# Nanobody variants against 3-dehydroquinate dehydratase

The target was 3-dehydroquinate dehydratase from Hydrogenobaculum sp.

Target sequence: MKIAIPITDENFDEVLLKARNADILEFRVDSFTNKDISFVSGLLKKAKENGFETILTIRSEKEGGAYVENRVEMFEKLMPLSDYTDIELSSTDIIAYISRLSKEYNKKLIVSYHNFEMTPANFVIKETIREALRYGDIPKIALKANSYEDVARLMCSAIDIKTPKILISMGEFGKISRIAGFIFGSFISYAYLEKPNAPGQLSLEEMLKLKEMFYLR

Starting nanobody, numbered sequentially along its chain: EVQLVESGGGLVQPGGSLTLSCAASGFTVSDYATAWYRQAPGKKRELVAGILVGGSTLYMDSVKGRFTISRDNAKNSVYLQMNSLRAEDTAVYYCATYLVYSRGGTRRKKYLWGQGTLVTVSS

Predicted starting complex, target first:
């Protein structure tokens, strides 16, 4: 079970120290103030030197990120310096190319899907996972839960998938999924360091306490 | 057999100085980030200062300008120079680091803490 912290370039050295108990830093490069490739490269190397795995995420506008003019070039140059790369299933214009790059670089590719409104029918969830696996190694499925049943439907829909995956029920109903998803094969959970980015998130401190309480060492 | 051992704590008057030492054994201290924490009675353990692998230092606001963290690679040790001590600095001070290793092809962290050294600032 790995804990990832989404980060920006703000106060980066402080983040490295305060997040030291996390396993992964997710570089939300779409939210960086300085998006120069050599600068971001330096931060990726510094995170690795300081004991973190990294996820390269340049989140598309369609799925809650920001516009990045040279997004494809950044993937080309930065993917080799990262342990994981996240590409949205909805990024249909580039996903085939990014998939080929990940294979050429021998890097793990997370293929993400977000539904900010609802948890769709179970067969849609299963088809989304299958489609994500056509392009990458790790499906990441993040769905708004409007009930506790929605949480159960996501987790159970993916229980038979043997590959590593990331399962998130977003919103206040979905908070339990951030710790419980690991027993359904969700191997990465995202926590916040200082302030939550969205409803239903847990802090790193909270996540570490729950991990110690519920999971064997 | 990895280990961190703190020393240098004691009783000091307000305005005084102490140097805390953190000796590492079983691993090279400069390969990992090291931090000093403190825990006052009835309070949570809090970060005080840190030194990163590349040598960058950082300090919490409560100690900036009064405390200095440093690393001596030849002695495999990290130090906390504490100046202008105040009553609120009274705590048990711990050094901590994380070690990164592979188990079954999975990258993992092991958190290593010393046993602590008591600093009492009292007249």
């Amino acid at each position: 079970m790995k804990i990832a912290i989404p980060i920006t370039d703000e106060n980066f050295d402080e983040v490295l120290l305060k997040a030291r108990n996390a396993d992964i830093l997710e570089f939300r490069v779409d939210s960086f103030t300085n998006k120069d490739i050599s600068f971001v490269s330096g931060l990726l190397k510094k995170a690795k030197e300081n004991g973190f795995e990294t996820i390269l995420t340049i989140r598309s506008e369609k799925e809650g990120g920001a516009y990045v003019e040279n997004r494809v070039e950044m993937f080309e140059k930065l993917m080799p310096l990262s342990d994981y790369t996240d590409i949205e299933l909805s990024s249909t214009d580039i996903i085939a190319y990014i998939s080929r790059l990940s294979k050429e670089y021998n890097k793990k590719l997370i293929v993400s899907y977000h539904n900010f409104e609802m948890t769709p029918a179970n067969f849609v969830i299963k088809e989304t996972i299958r489609e994500a696996l056509r392009y990458g190694d790790i499906p990441k499925i993040a769905l708004k839960a409007n009930s506790y049943e929605d949480v159960a439907r996501l987790m159970c829909s993916a229980i038979d998938i043997k590959t590593p995956k990331i399962l998130i029920s977003m919103g206040e109903f979905g908070k339990i999924s951030r710790i419980a998803g690991f027993i359904f094969g969700s191997f990465i959970s995202y926590a916040y360091l200082e302030k939550p980015n969205a409803p239903g998130q847990l802090s790193l401190e909270e996540m570490l306490k729950l991990k110690e309480m519920f999971y064997l060492r | 057999e990895v280990q961190l051992v703190e020393s240098g704590g004691g009783l000091v008057q307000p305005g005084g100085s102490l140097t805390l030492s953190c000796a590492a054994s079983g691993f090279t201290v400069s390969d990992y980030a090291t931090a000093w924490y403190r825990q006052a009675p009835g309070k949570k353990r809090e970060l005080v200062a840190g030194i990163l692998v590349g040598g960058s230092t950082l300090y919490m606001d409560s100690v900036k300008g009064r405390f200095t963290i440093s690393r001596d690679n030849a002695k495999n040790s990290v130090y906390l120079q504490m100046n202008s001590l105040r009553a609120e600095d009274t705590a048990v001070y711990y050094c901590a680091t994380y070690l990164v290793y592979s188990r079954g092809g999975t990258r993992r962290k092991k958190y290593l803490w010393g046993q602590g050294t008591l600093v009492t600032v009292s007249s």

All structures and changes in binding described here were computed predictions, and none was checked by experiment.

## Trial 1: K to Y at position 109

Changing K to Y at position 109, in CDR3, made the nanobody far less likely to bind, by the model, and the starting design stood. K109 had hydrogen-bonded to the target backbone at R20, A22 and G51, whereas the mutant could not be placed reliably on the target. Lysine's flexible, charged tip can serve several backbone carbonyls at once, which tyrosine probably could not imitate.

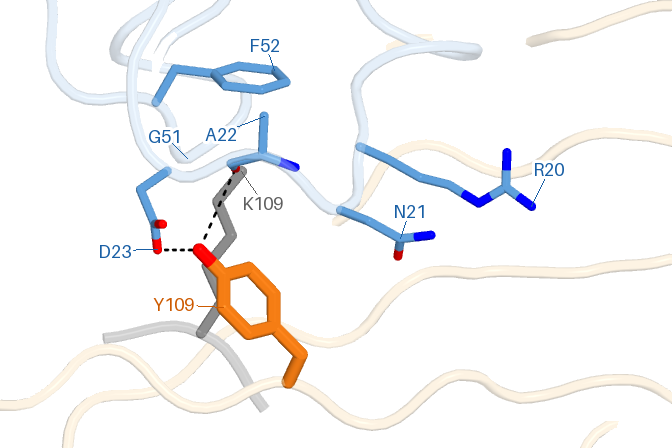
K (gray) to Y (orange) at position 109, with target residues R20, N21, A22, D23, G51 and F52 in blue. Each close-up shows one of several predicted models, with close polar atoms joined by dashes; the text goes by what most predictions agree on, which may be fewer bonds.

## Trial 2: A to I at position 33

With A to I at position 33, in CDR1, the model judged binding more likely, and the mutation was carried forward. Alanine had only grazed the target's N50, while isoleucine packed against it, plausibly filling spare room. The binder's S56 also gained a hydrogen bond to target D13, although its L52, Y98 and Y111 each lost some packing.

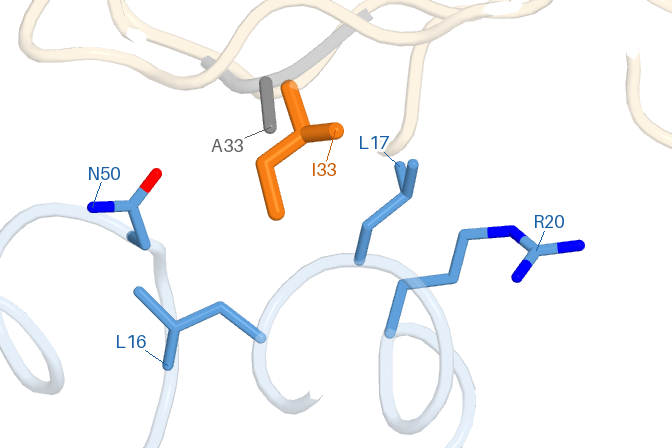
A to I at position 33, beside target L16, L17, R20 and N50.

## Trial 3: S to H at position 56

The CDR2 mutation S to H at position 56 left the predicted likelihood of binding about level with the best design so far, so serine stayed. Histidine kept serine's hydrogen bond to target D13, packed against that residue and added a bond to target K46. These gains may have been offset elsewhere: the binder's R108 approached the like-charged target R217, and its Y37 and R107 lost packing.

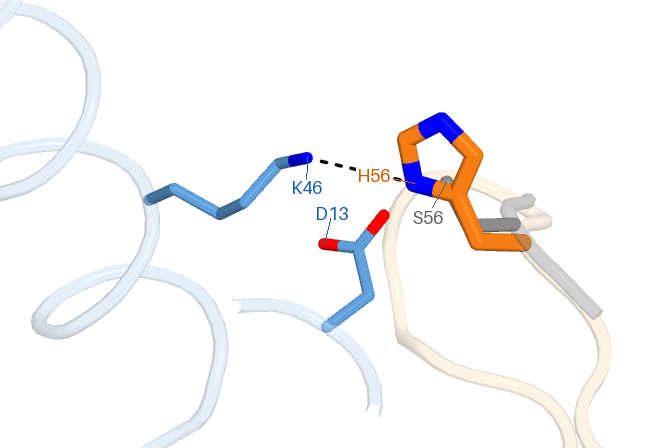
S to H at position 56, with target D13 and K46.

## Trial 4: Y to I at position 111

By the model, Y to I at position 111, in CDR3, made binding far more likely, and this variant became the best design so far. Tyrosine had rested against the target's N21, which isoleucine hardly reached, and binder Y37 stopped packing against target R20. The contacts did not explain so large a gain.

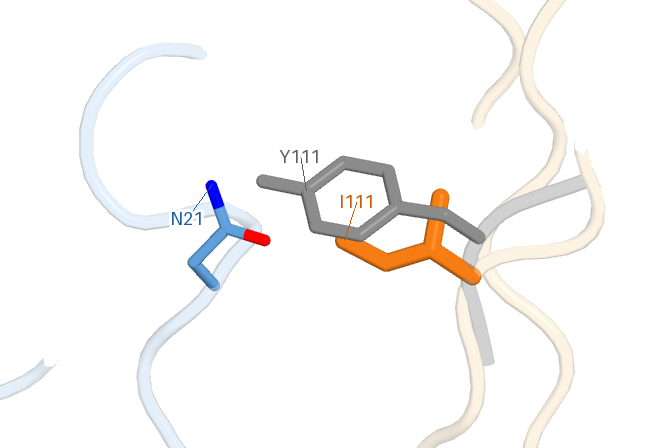
Y to I at position 111, next to target N21.

## Trial 5: L to Y at position 58

The framework mutation L to Y at position 58 gave a design less likely to bind, by the model, and was dropped. Tyrosine retained leucine's contacts with target E14 and L17 and also reached K18 on the same helix. However, the binder's I33, V53 and V100 lost packing against target N50, E49 and G51, respectively. The larger ring may have gained its contact at the expense of the fit nearby.

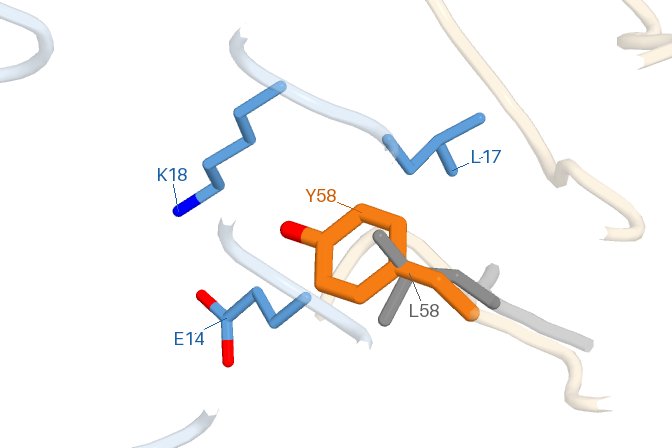
L to Y at position 58, with target E14, L17 and K18.

## Trial 6: K to P at position 109

Binding became far less likely in the model after K to P at position 109, and lysine was retained. Its hydrogen bonds to the target backbone at R20 and A22 gave way to glancing contacts along that loop. Gains elsewhere, including a salt bridge from binder K44 to target E205, did not compensate. Proline cannot donate hydrogen bonds, and together with the tyrosine result this suggested that the loop favored lysine's amino group.

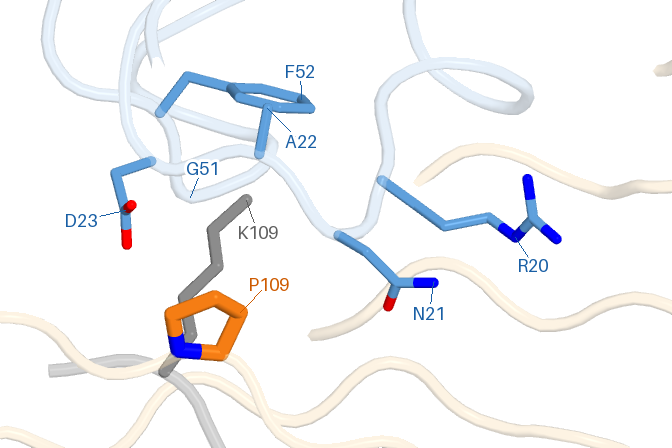
K to P at position 109, among target R20, N21, A22, D23, G51 and F52.

## Trial 7: V to Q at position 53

The model rated V to Q at position 53, in CDR2, more likely to bind, and the mutation joined I33 and I111. Valine had packed against target E49 and N50 and bonded to N50 through its own backbone. Glutamine hydrogen-bonded to N50, a natural partner for an amide.

The pose also shifted. Binder K44 formed a salt bridge with target E205, and binder M60 and V100 met target K18 and N50, while some contacts with target D13, L16 and R20 disappeared. The benefit may therefore have come from the new seating as much as from the local bond.

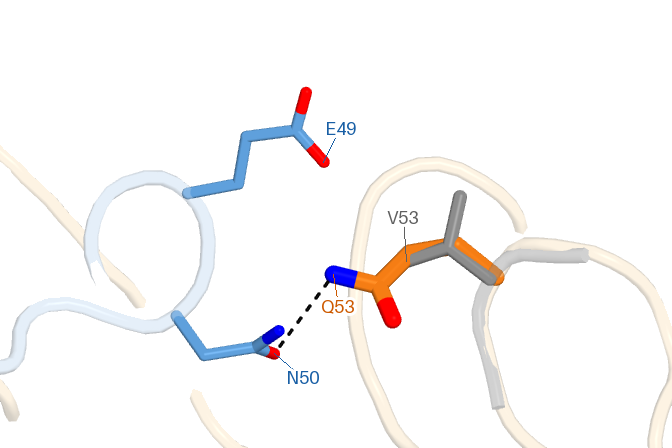
V to Q at position 53 near target E49 and N50, with the earlier binder superimposed on the new pose.

## Trial 8: Y to V at position 98

After Y to V at position 98, in CDR3, the nanobody was predicted less likely to bind, and the mutation was set aside. Tyrosine had lain against the target's R20, but valine scarcely touched it, probably because it was too short. Binder I33 and A35 gained packing against target L17, but the binder's M60 lost target K18 and its R107 lost a bond to the backbone of target K48.

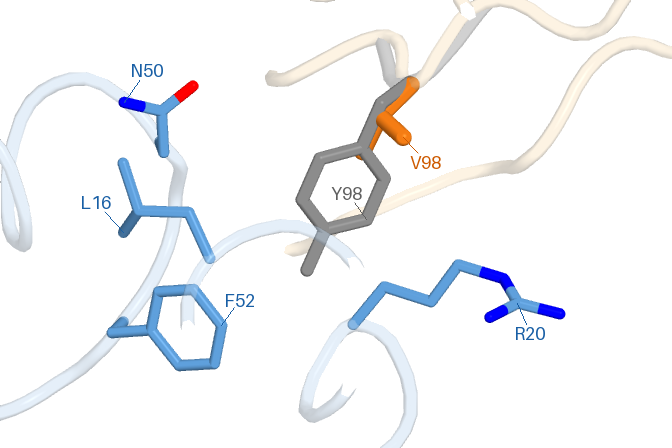
Y to V at position 98, with target L16, R20, N50 and F52.

## Trial 9: I to Y at position 33

Mutating I to Y at position 33 made binding far less likely, by the model, so isoleucine remained. In the best design so far it packed against the target's L16; with tyrosine, no dependable bound arrangement emerged. The ring may have been too bulky for a space that accommodated isoleucine.

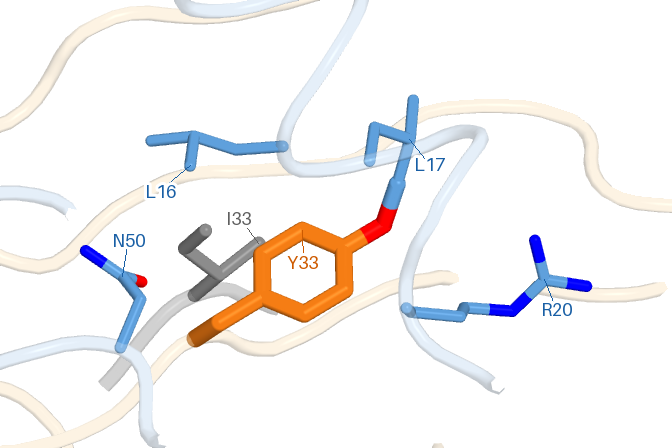
I to Y at position 33, with target L16, L17, R20 and N50.

## Trial 10: I to Q at position 111

The variant with I to Q at position 111 was less likely to bind in the model and was not kept. Isoleucine by now packed against target R20. Glutamine preserved that contact and added hydrogen bonds to target R20 and N21, while binder M60 parted from target K18. One possible reading was that the new bonds did not repay the cost of stripping water from a polar side chain.

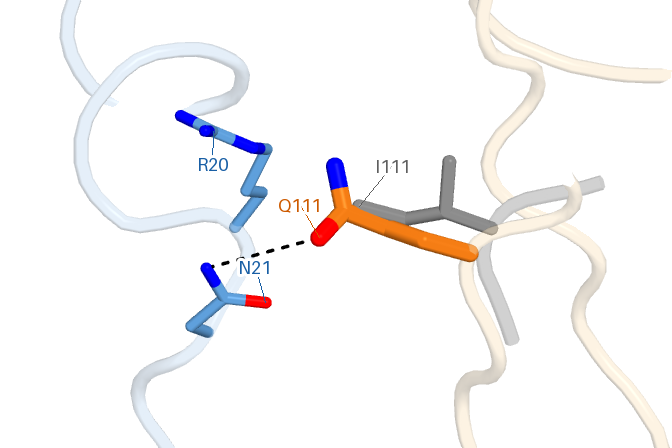
I to Q at position 111, beside target R20 and N21.

## Trial 11: L to Q at position 52

With L to Q at position 52, in CDR2, the model found binding far less likely, and leucine stayed. Packing against target D13 was replaced by hydrogen bonds to target D13 and K46. Despite some new packing elsewhere, binder L58 and M60 lost their contacts with target L17 and K18. Leucine's nonpolar bulk may have helped seat this stretch of the nanobody against the helix.

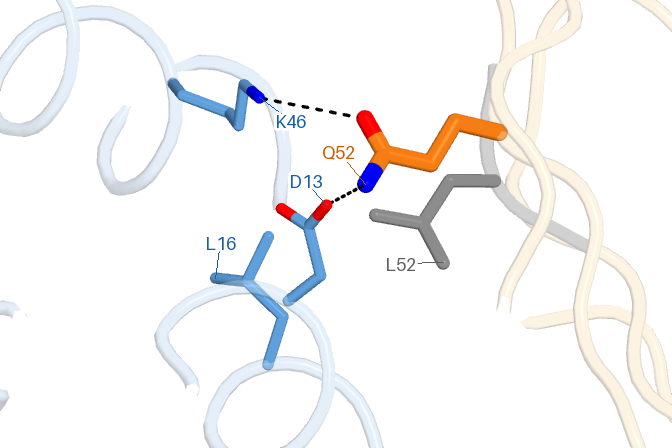
L to Q at position 52, with target D13, L16 and K46.

## Trial 12: Y to Q at position 98

Changing Y to Q at position 98 made the design slightly more likely to bind, by the model, and it became the best design so far. Glutamine kept tyrosine's packing against target R20 and added a hydrogen bond to the backbone of target L16. Binder I33 and M60 also gained contacts with target L17 and E14. Unlike valine, glutamine appeared long enough to stand in for the ring.

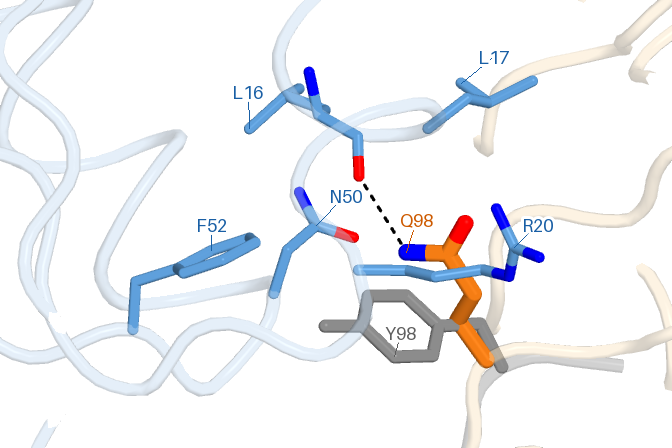
Y to Q at position 98, among target L16, L17, R20, N50 and F52.

## Trial 13: I to V at position 33

The model made binding less likely for I to V at position 33, and the mutation was discarded. Isoleucine had spanned target L16, L17 and N50, whereas valine held only L17. Binder Y37 also lost its hydrogen bond to target R20, and binder L58 and M60 lost target E14. Alongside alanine and tyrosine, this pointed to a narrow size preference.

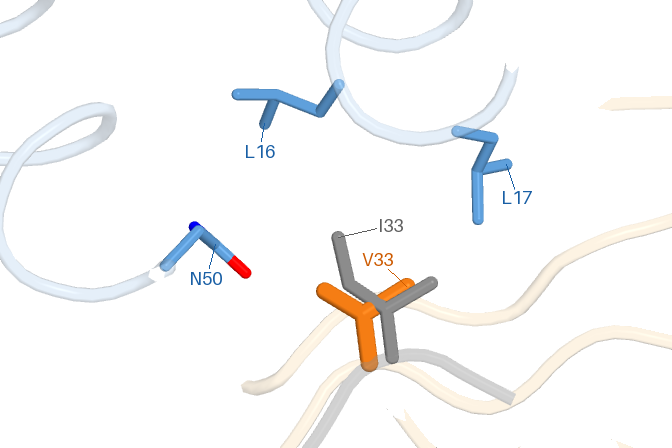
I to V at position 33, with target L16, L17 and N50.

## Trial 14: Q to D at position 53

With Q to D at position 53, binding was predicted to be slightly less likely, and glutamine was kept. The hydrogen bond to target N50 disappeared, and aspartate placed a negative charge near target E49. The lost bond and charge repulsion could both have contributed.

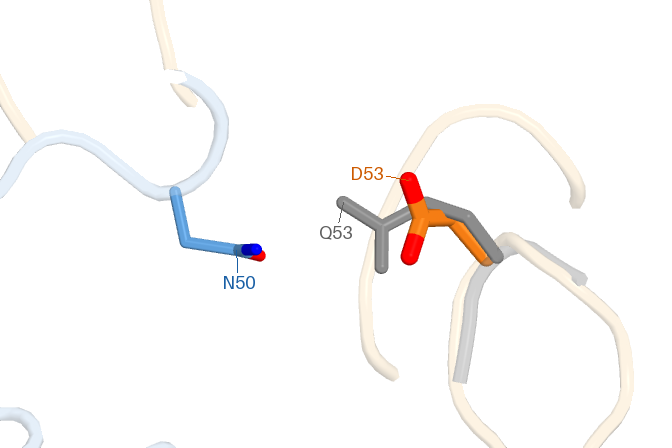
Q to D at position 53, next to target N50.

## The final design

The best design overall came from trial 12 and was far more likely to bind than the start, by the model, with a confidently predicted interface. It combined A to I at position 33, V to Q at position 53, Y to Q at position 98 and Y to I at position 111.

Final sequence: EVQLVESGGGLVQPGGSLTLSCAASGFTVSDYITAWYRQAPGKKRELVAGILQGGSTLYMDSVKGRFTISRDNAKNSVYLQMNSLRAEDTAVYYCATQLVYSRGGTRRKKILWGQGTLVTVSS

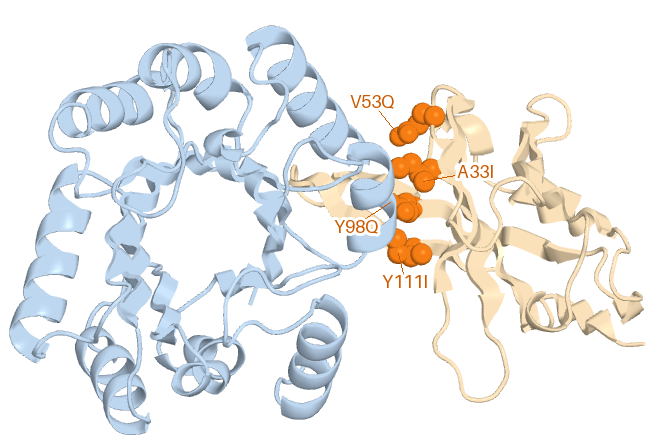
The final complex, with the target in pale blue, the binder in pale orange and the side chains that differ from the start as orange spheres.

## What this target wants from a binder

The predictions favored lysine at binder position 109, bonding to the target's loop backbone at R20 and A22. Against the target helix spanning D13 to K18, they favored aliphatic side chains: isoleucine at binder position 33 and leucine at 52 and 58. Isoleucine was also preferred at 111, where it ended up against target R20. Glutamine suited position 53, facing target N50, and by a small margin position 98, where it reached target R20 and the L16 backbone. The binder's Y37, K44, L47, M60, V100 and R107 completed the modelled interface but were never varied.

The predictions disfavored tyrosine or proline at 109, smaller or aromatic residues at 33, tyrosine at 58 or 111, a short side chain at 98 and, mildly, an acid at 53. Extra hydrogen bonds were no guarantee of better predicted binding: they brought no gain at 56 and accompanied losses when glutamine replaced the aliphatic residues at 52 and 111.